User: The target is a protein from the Terrabacteria group containing a pyrroline-5-carboxylate reductase catalytic N-terminal domain.

Its sequence: MKIASIGSGNMGGTLGSVWAAHGHQVMFGSRDPQSDKLRSLLQAAGMNAQAGTVQDAIAFGEVILLAVLPTEVERVLEEAGDLNNKILINCTNRYDGKSADMEVLRLAQNARVVRAFNTLPWEVLANPQFGSSNATSFMSGDDSEAKDVVAQLSRDIGLDPVDVGGSANMEKIEAAMGTLWGILSPKYGRDYSMRILRRETDK

The starting minibinder, 81 residues long: SFSDRKYKAELVERDDGYYIKLTVELKSSDKFDADSLEALAEEIAEGAGNFFTMSGLDVELTEPPETEKGKNLVLFLKVDN

The two are predicted to dock like this:
């Protein structure tokens, strides 16, 4: 699948590189596509990764990952304009108490928005297998077909995708994960994750 | 520890990059001498670092903390994104 990664920091760089390593075609969208940081990222990500402007990446991608810092979200979405009914994966976070989910839903133009990857550190996204178990990645949105695509992209990189429904439920999930992380990280450090265990009748 | 304190966080841009400005409520049990506040800031920065890694940021305390009206400890955590 063709994936645009808008942002090449820890989150966008990691997700884009892991998708490229699993056979997806990835274009990183940047305001400075010739930067030394991005050249280093491309060398590490391999032959399925390339770079361009934000507009180049949007045109390239069948799916668009939004992975910029919160100070860049409004500017990037305004400059992007009409997203041509493409899937937009919002993995951004805000640290000021305002909703990153609702901001992107308000600002994105003609996009099928899925919130995903916003509750996992980039180290876990790069290496989601913990012995015989893999980390759960929660996702939300109102578009069930878009969520099916994002679920497959999550499985492709070794995550366990769990659909939590709409934005109101994701807000509660974020609060719960923040609480668990705050309690457990002093004990376990930074290299741990969580798995939803389900009793399935037929696998 | 960071997890049991009220805080506010704000991403700010400075000349040398992005920082999290972390404003943390002091407790009546805290000591307010400079060495004690510096030790507290290091403890808070470690806990905040673990938390912000979950949100996709890697942060480092690179300068001494400040106090705000004797109620808050203010940290600037350098962002490595």
């Amino acid at each position: 699948m063709k994936i645009a990664s808008i942002g090449s920091g820890n989150m966008g760089g990691t997700l884009g590189s892991v998708w490229a390593a699993h056979g997806h075609q990835v274009m990183f969208g940047s305001r400075d596509p010739q930067s030394d940081k991005l050249r280093s990222l491309l060398q590490a990500a391999g032959m399925n990764a390339q770079a361009g402007t934000v507009q180049d990446a949007i045109a390239f991608g069948e799916v668009i990952l939004l992975a910029v810092l919160p100070t860049e979200v409004e500017r990037v979405l305004e400059e992007a304009g009409d997203l041509n009914n493409k899937i937009l994966i919002n993995c951004t976070n805000r640290y000021d108490g305002k909703s990153a989910d609702m901001e992107v839903l308000r600002l994105a133009q003609n996009a099928r928005v899925v919130r995903a990857f916003n509750t996992l550190p980039w180290e876990v996204l790069a290496n989601p297998q913990f012995g015989s178990s893999n980390a759960t990645s929660f996702m939300s949105g109102d578009d069930s077909e878009a969520k099916d695509v994002v679920a497959q992209l999550s499985r492709d990189i070794g995550l366990d995708p769990v659909d939590v429904g709409g934005s109101a439920n994701m807000e509660k999930i974020e609060a719960a994960m923040g609480t668990l992380w705050g309690i457990l990280s002093p004990k376990y450090g930074r290299d741990y994750s969580m798995r939803i265990l389900r009793r399935e009748t037929d696998k | 520890s960071f997890s049991d304190r009220k805080y506010k966080a704000e991403l700010v841009e400075r000349d040398d990059g992005y920082y999290i400005k972390l404003t943390v409520e002091l407790k009546s049990s805290d000591k307010f001498d400079a060495d004690s506040l510096e030790a507290l800031a290091e403890e808070i920065a470690e806990g905040a670092g673990n938390f912000f890694t979950m949100s996709g940021l890697d942060v480092e305390l690179t300068e001494p903390p400040e106090t705000e009206k004797g109620k808050n400890l203010v940290l600037f955590l350098k962002v490595d994104n």

What is the site like?

Expert: It spans helices and loops. The target offers nonpolar surface at Leu69, Pro70, Tyr95, Pro121, Met177 and Trp181, alongside polar Asn10 and Asn93 and charged Glu72, Glu123 and Arg190. All structures and outcomes here are computed estimates, with no measurement behind them.

User: What happens with binder tyrosine 18 to leucine and asparagine 50 to isoleucine?

Expert: Tyr18, on strand 2, touches target Leu69 and hydrogen-bonds to Glu72, while Asn50, on helix 1, meets target Ser185. Predicted stability is about unchanged, so the start remains the parent, the design on which variants are built. Leu18 keeps only the Leu69 contact, and Ile50 adds target Trp181. Extra packing may offset the lost hydrogen bond.

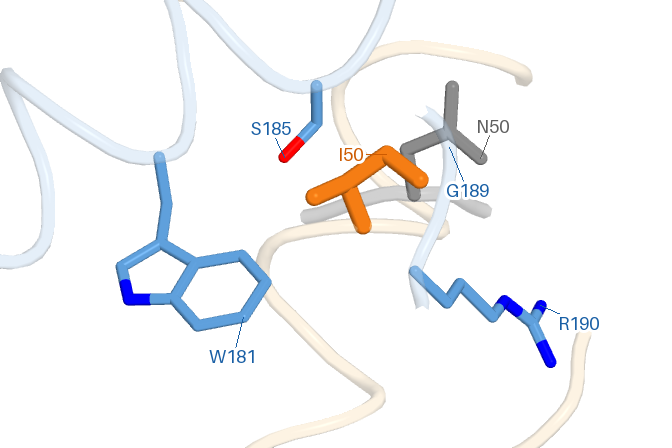
Asparagine 50 to isoleucine near target Trp181 and Ser185, with the old side chain gray, the new one orange and target residues blue. Throughout, dashed lines are the polar contacts of just the one model drawn; the text goes by what most predictions agree on, which may be fewer bonds.

User: And threonine 53 to isoleucine with asparagine 81 to glycine?

Expert: Helical Thr53 touches target Pro121 and hydrogen-bonds to Arg190. Asn81, at the binder's C-terminus, hydrogen-bonds to target Asn10 and Lys37. The pair is predicted to destabilize the complex greatly. No reliable pose emerges, so the loss of polar side chains is only a possible cause.

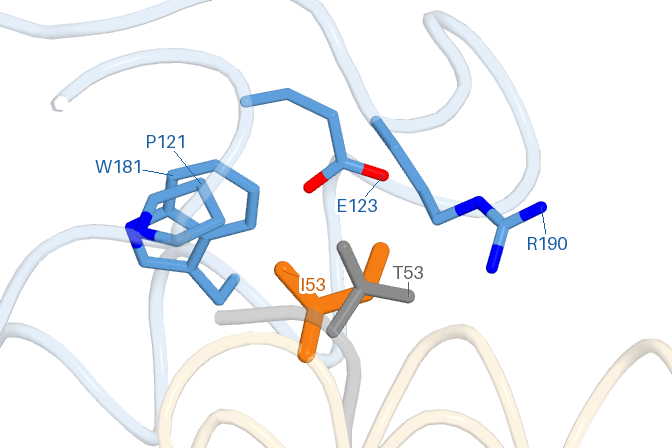
Threonine 53 to isoleucine, with target Pro121 and Arg190.

User: What about phenylalanine 51 to leucine and glycine 56 to tyrosine?

Expert: Phe51, in the helix, grazes target Gly178, and Gly56, in the following loop, brushes target Asn10, Met11 and Trp122. Strong destabilization is predicted. The binder's placement is uncertain, so contacts cannot explain it, though a bulky ring replacing glycine could strain a loop.

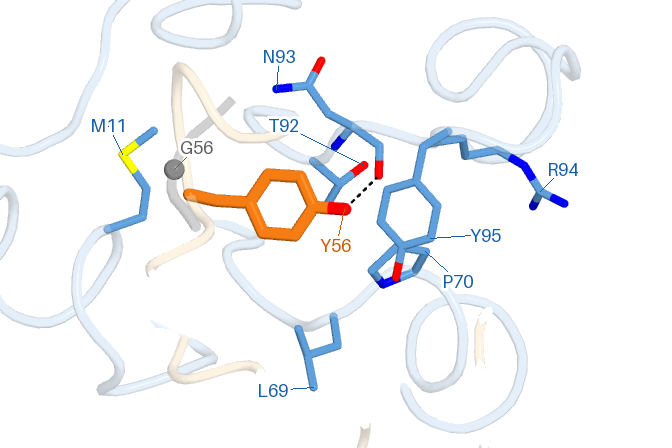
Glycine 56 to tyrosine, with target Met11, Leu69 and Asn93.

User: Asparagine 50 to leucine with asparagine 81 to threonine?

Expert: In the parent, Asn50 rests on target Ser185, and Asn81 bonds to target Asn10 and Lys37. This variant is predicted to destabilize the complex. Without a trustworthy pose, the cause stays open.

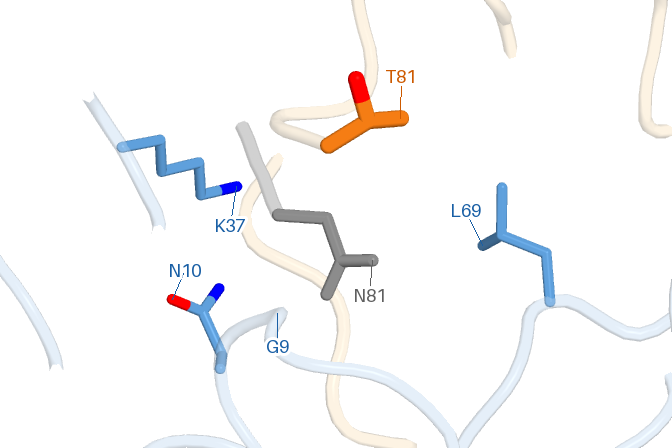
Asparagine 81 to threonine, with target Asn10, Lys37 and Leu69.

User: How do asparagine 50 to aspartate and leucine 57 to histidine fare?

Expert: Asn50 meets target Ser185, while the binder's loop residue Leu57 lies against target Tyr95. The complex is predicted to be destabilized, and its arrangement is unclear. Polar histidine might suit the tyrosine ring less well, but neither mutation is tested alone.

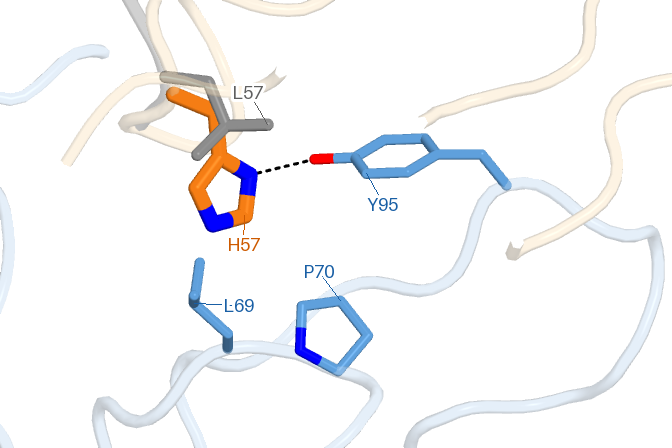
Leucine 57 to histidine, with target Leu69, Pro70 and Tyr95.

User: What of glycine 49 to aspartate and threonine 53 to glycine?

Expert: Both lie in helix 1. Gly49 hardly reaches target Arg190, whereas Thr53 hydrogen-bonds to it and touches target Pro121. Together the mutations are predicted to stabilize the complex, and this variant becomes the parent. Asp49 forms a salt bridge with Arg190, Gly53 makes little contact, and binder Met54 gains target Pro121 and Tyr192. Charge pairing and extra room may both contribute.

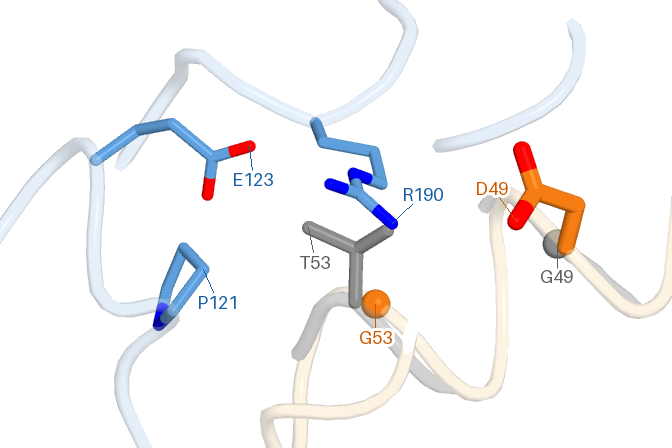
Threonine 53 to glycine and glycine 49 to aspartate, with target Pro121, Glu123 and Arg190.

User: And binder glutamate 10 to asparagine?

Expert: Glu10, on strand 1, only skims target Tyr95. The prediction is essentially level, and the parent stays. The asparagine just grazes target Asp96, suggesting a peripheral position.

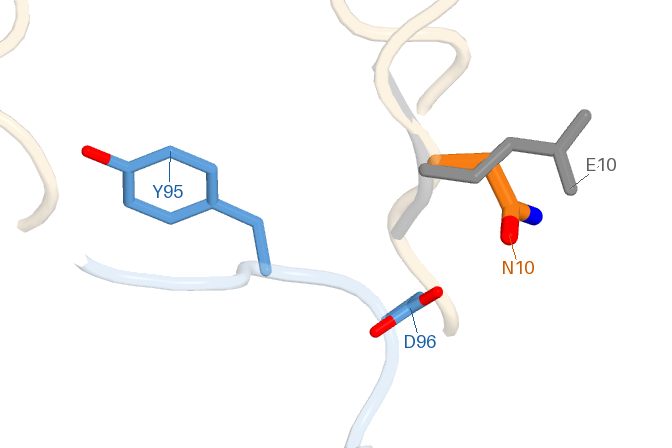
Glutamate 10 to asparagine, with target Tyr95 and Asp96.

User: Phenylalanine 52 to valine plus serine 55 to glutamine?

Expert: From the helix, Phe52 leans on target Tyr95. Ser55 touches target Asn93 and Trp181, with backbone hydrogen bonds to Asn93 and Tyr95. These mutations are predicted to destabilize the complex. Both new residues touch Tyr95, but the backbone bond to it disappears, and binder Leu11 leaves target Leu69. Valine may cover the ring less well, or glutamine may be too long.

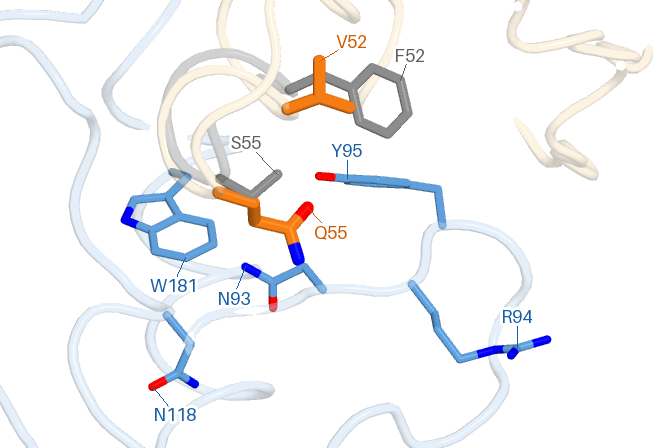
Serine 55 to glutamine and phenylalanine 52 to valine, with target Asn93, Tyr95 and Trp181.

User: What does phenylalanine 51 to serine do alone?

Expert: In this parent, Phe51 lies against target Gly178, Trp181 and Gly182. The mutation is predicted to destabilize the complex. Serine holds no steady contact. Glycines leave a shallow patch on the target helix, which probably needs a broad ring to cover it.

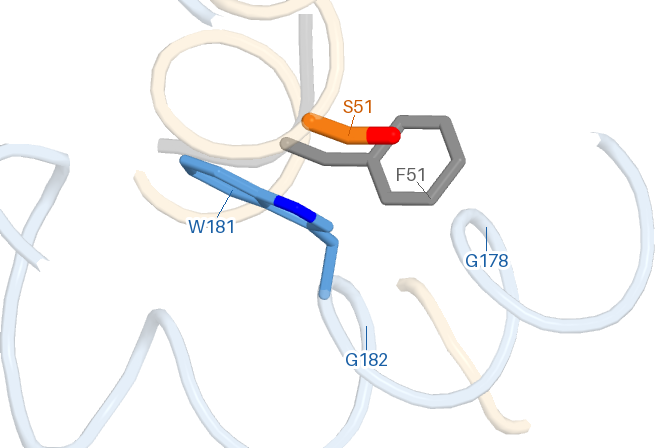
Phenylalanine 51 to serine, with target Gly178, Trp181 and Gly182.

User: And methionine 54 to tryptophan?

Expert: Helical Met54 sits among target Pro121, Trp181, Arg190 and Tyr192. Destabilization is predicted. Tryptophan keeps Trp181 but trades the others for target Thr119 and Met177. A rigid ring probably fits this space less well than flexible methionine.

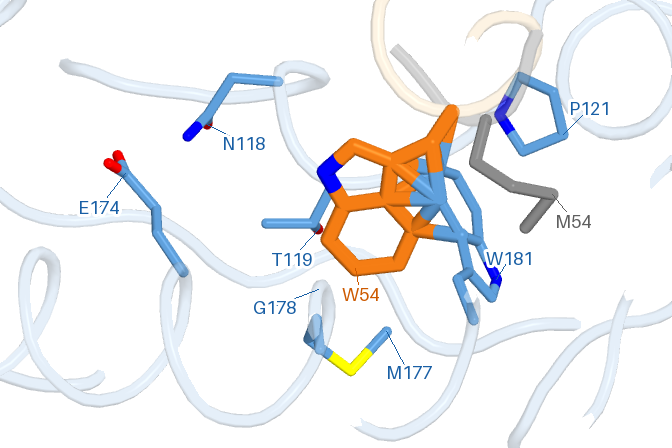
Methionine 54 to tryptophan, with target Thr119, Met177 and Trp181.

User: How about serine 55 to threonine with asparagine 81 to tyrosine?

Expert: Ser55 contacts target Asn93, Tyr95 and Trp181, while Asn81 bonds to target Asn10 and Lys37 and touches Leu69. This variant is predicted to stabilize the complex and becomes the parent. Thr55 packs against Asn93 and Tyr95, hydrogen-bonding to the latter. Tyr81 nestles among target Met11, Ala67, Val68 and Leu69, and bonds to the backbones of Asn10 and Cys91. A ring tipped with a hydroxyl plausibly suits a nonpolar pocket with exposed backbone, although the two mutations' effects cannot be separated.

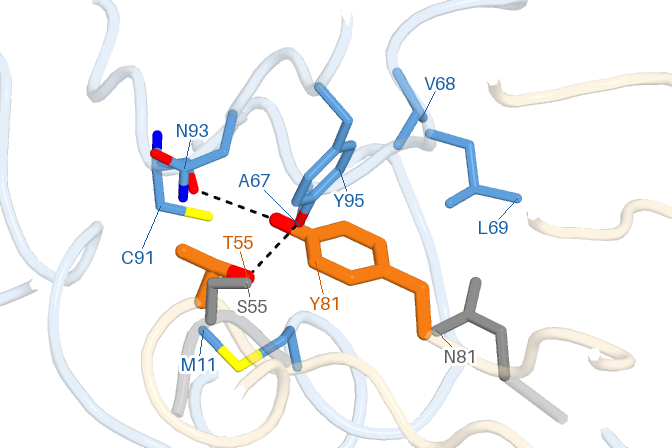
Asparagine 81 to tyrosine and serine 55 to threonine, with target Met11, Leu69, Cys91 and Tyr95.

User: Methionine 54 to leucine and valine 79 to phenylalanine?

Expert: Met54 now touches target Thr119, Met177, Gly178 and Trp181, with a backbone bond to Leu120. Val79, on strand 5, meets target Leu69. The pair is predicted to destabilize the complex severely. Leu54 retains only Thr119 and Trp181. Phe79 still meets Leu69, but binder Tyr18 loses target Thr71 and Glu72. Leucine may lack reach, and phenylalanine may push the sheet aside.

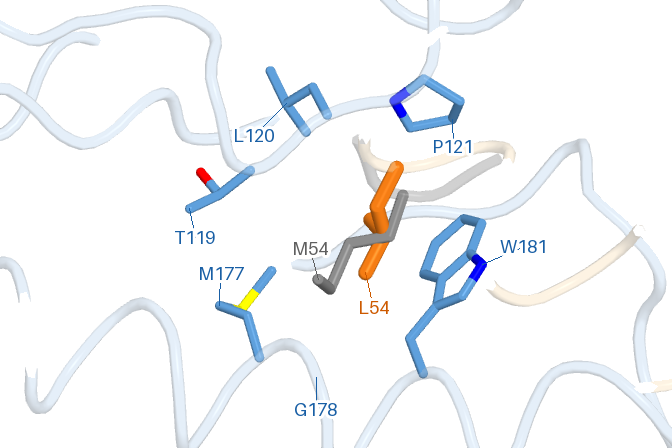
Methionine 54 to leucine, with target Thr119, Met177 and Trp181.

User: What about phenylalanine 51 to tyrosine and tyrosine 81 to arginine?

Expert: Phe51 covers the target's glycine patch, and Tyr81 fills the pocket by target Met11. The prediction is a destabilized complex. Tyr51 keeps the same partners, whereas Arg81 has only target Leu69 and a backbone bond to Lys37. Emptying the pocket seems the likelier cause, though the added hydroxyl at 51 could matter.

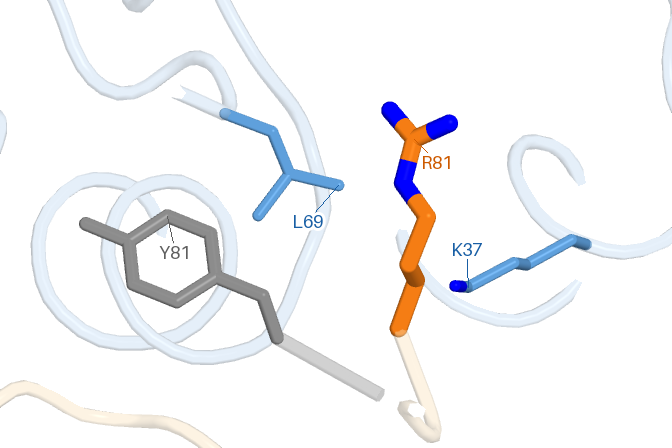
Tyrosine 81 to arginine near target Lys37 and Leu69, with the old binder laid onto the new pose.

User: Glycine 53 to asparagine with aspartate 58 to serine?

Expert: Gly53 lightly brushes target Leu120, Pro121 and Arg190. Asp58, on strand 3, forms a salt bridge with Arg190 and hydrogen-bonds to target Asn10 and Trp122, despite the nearby negative Glu123. A large destabilization is predicted. Asn53 touches Arg190, but Ser58 loses those bonds, and binder Asp49 and Asn50 each lose a contact with the arginine. Disruption of this polar network is a likely reason.

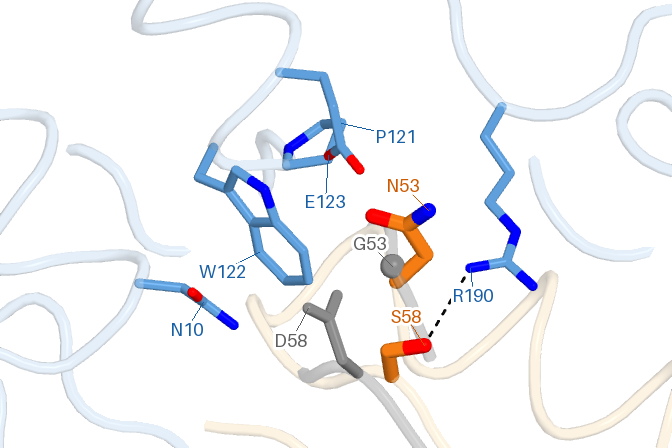
Aspartate 58 to serine and glycine 53 to asparagine, with target Asn10, Trp122 and Arg190.

User: And asparagine 50 to leucine with valine 79 to phenylalanine?

Expert: Asn50 now touches target Gly189 and Arg190, with a backbone bond to Trp181, and Val79 meets target Leu69. This variant is predicted to destabilize the complex sharply. Leu50 contacts target Ser185 and Arg190, Phe79 keeps Leu69, and binder Tyr18 again loses target Thr71 and Glu72. That recurring loss suggests crowding by Phe79, though neither variant isolates it.

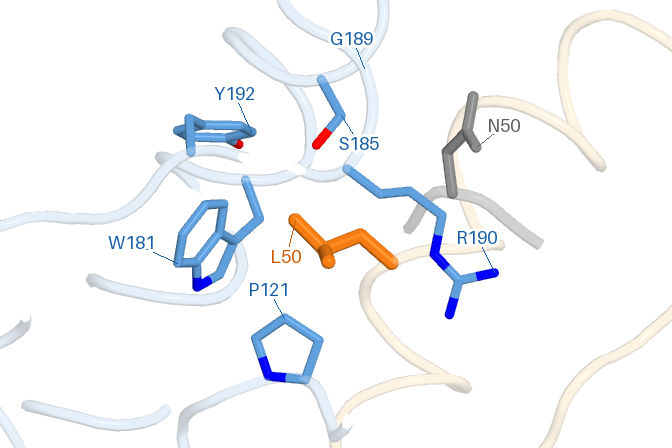
Asparagine 50 to leucine, with target Ser185, Gly189 and Arg190.

User: What does isoleucine 20 to leucine do?

Expert: Ile20, on strand 2, has no lasting target contact in this parent. The mutation is predicted to stabilize the complex and is carried forward. Leu20 has no such contact either. Binder Leu11 shifts toward target Tyr95, and binder Tyr18 packs against target Glu72, although binder Glu13 also approaches that like charge. The contacts give no clear explanation, but the binder's core may repack.

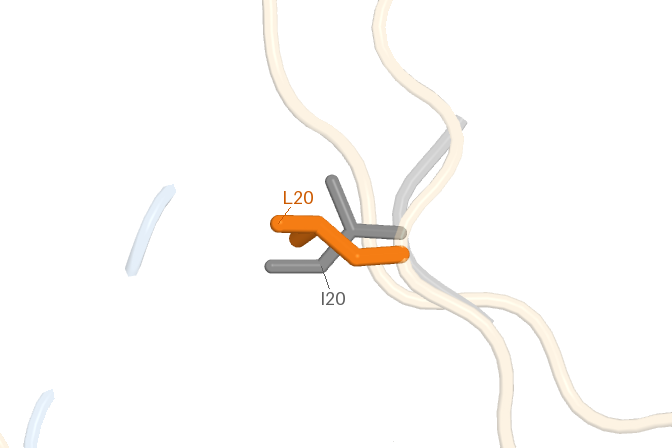
Isoleucine 20 to leucine, with no target residue near enough to draw.

User: And threonine 55 to isoleucine?

Expert: Thr55 touches target Asn93 and Tyr95, hydrogen-bonding to the tyrosine. This mutation is predicted to destabilize the complex. Ile55 keeps both neighbors, adding target Trp181 and a backbone bond to Asn93, but loses the bond to Tyr95. A small hydroxyl-bearing side chain apparently matters more here than extra nonpolar bulk.

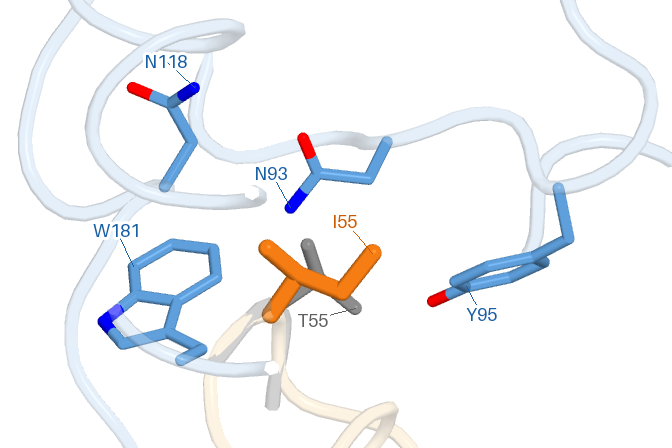
Threonine 55 to isoleucine, with target Asn93, Tyr95 and Trp181.

User: Which design ranks highest overall?

Expert: It carries isoleucine 20 to leucine, glycine 49 to aspartate, threonine 53 to glycine, serine 55 to threonine and asparagine 81 to tyrosine. Together these are predicted to stabilize the complex greatly relative to the start, with a confidently modelled interface.

Its sequence: SFSDRKYKAELVERDDGYYLKLTVELKSSDKFDADSLEALAEEIAEGADNFFGMTGLDVELTEPPETEKGKNLVLFLKVDY

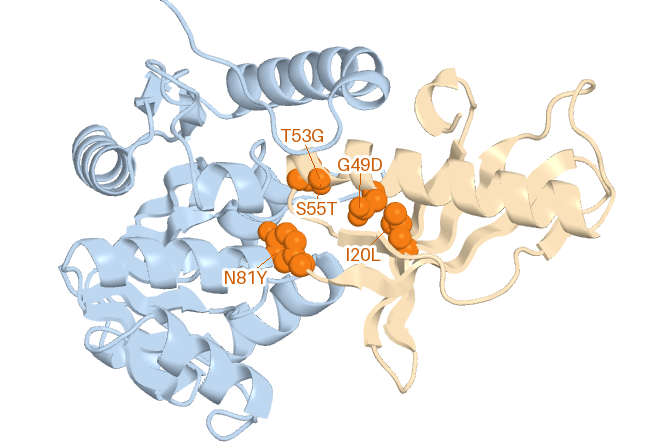
The whole final complex, with the target pale blue, the binder pale orange and side chains that differ from the start as orange spheres.

User: So what does this target want from a binder?

Expert: Along the binder's helix, the predictions favor an aromatic ring at 51 over the target's glycine patch, flexible methionine at 54 beside target Met177 and Trp181, and a small hydroxyl-bearing residue at 55, which joins Phe52 and Leu57 around target Tyr95. They favor aspartates at 49 and 58 around target Arg190, with glycine at 53.

Elsewhere they favor tyrosine at 81 in the pocket by target Met11, compact valine at 79 against target Leu69, and leucine at 20 behind the interface. Binder Leu11 and Tyr18 cover the target stretch from Leu69 to Glu72.

They disfavor serine at 51, tryptophan at 54 and isoleucine at 55. Less certainly, since the evidence comes from paired mutations, they argue against leucine at 51 or 54, added bulk at 53, 56 or 79, arginine at 81, and removing the negative charge at 58.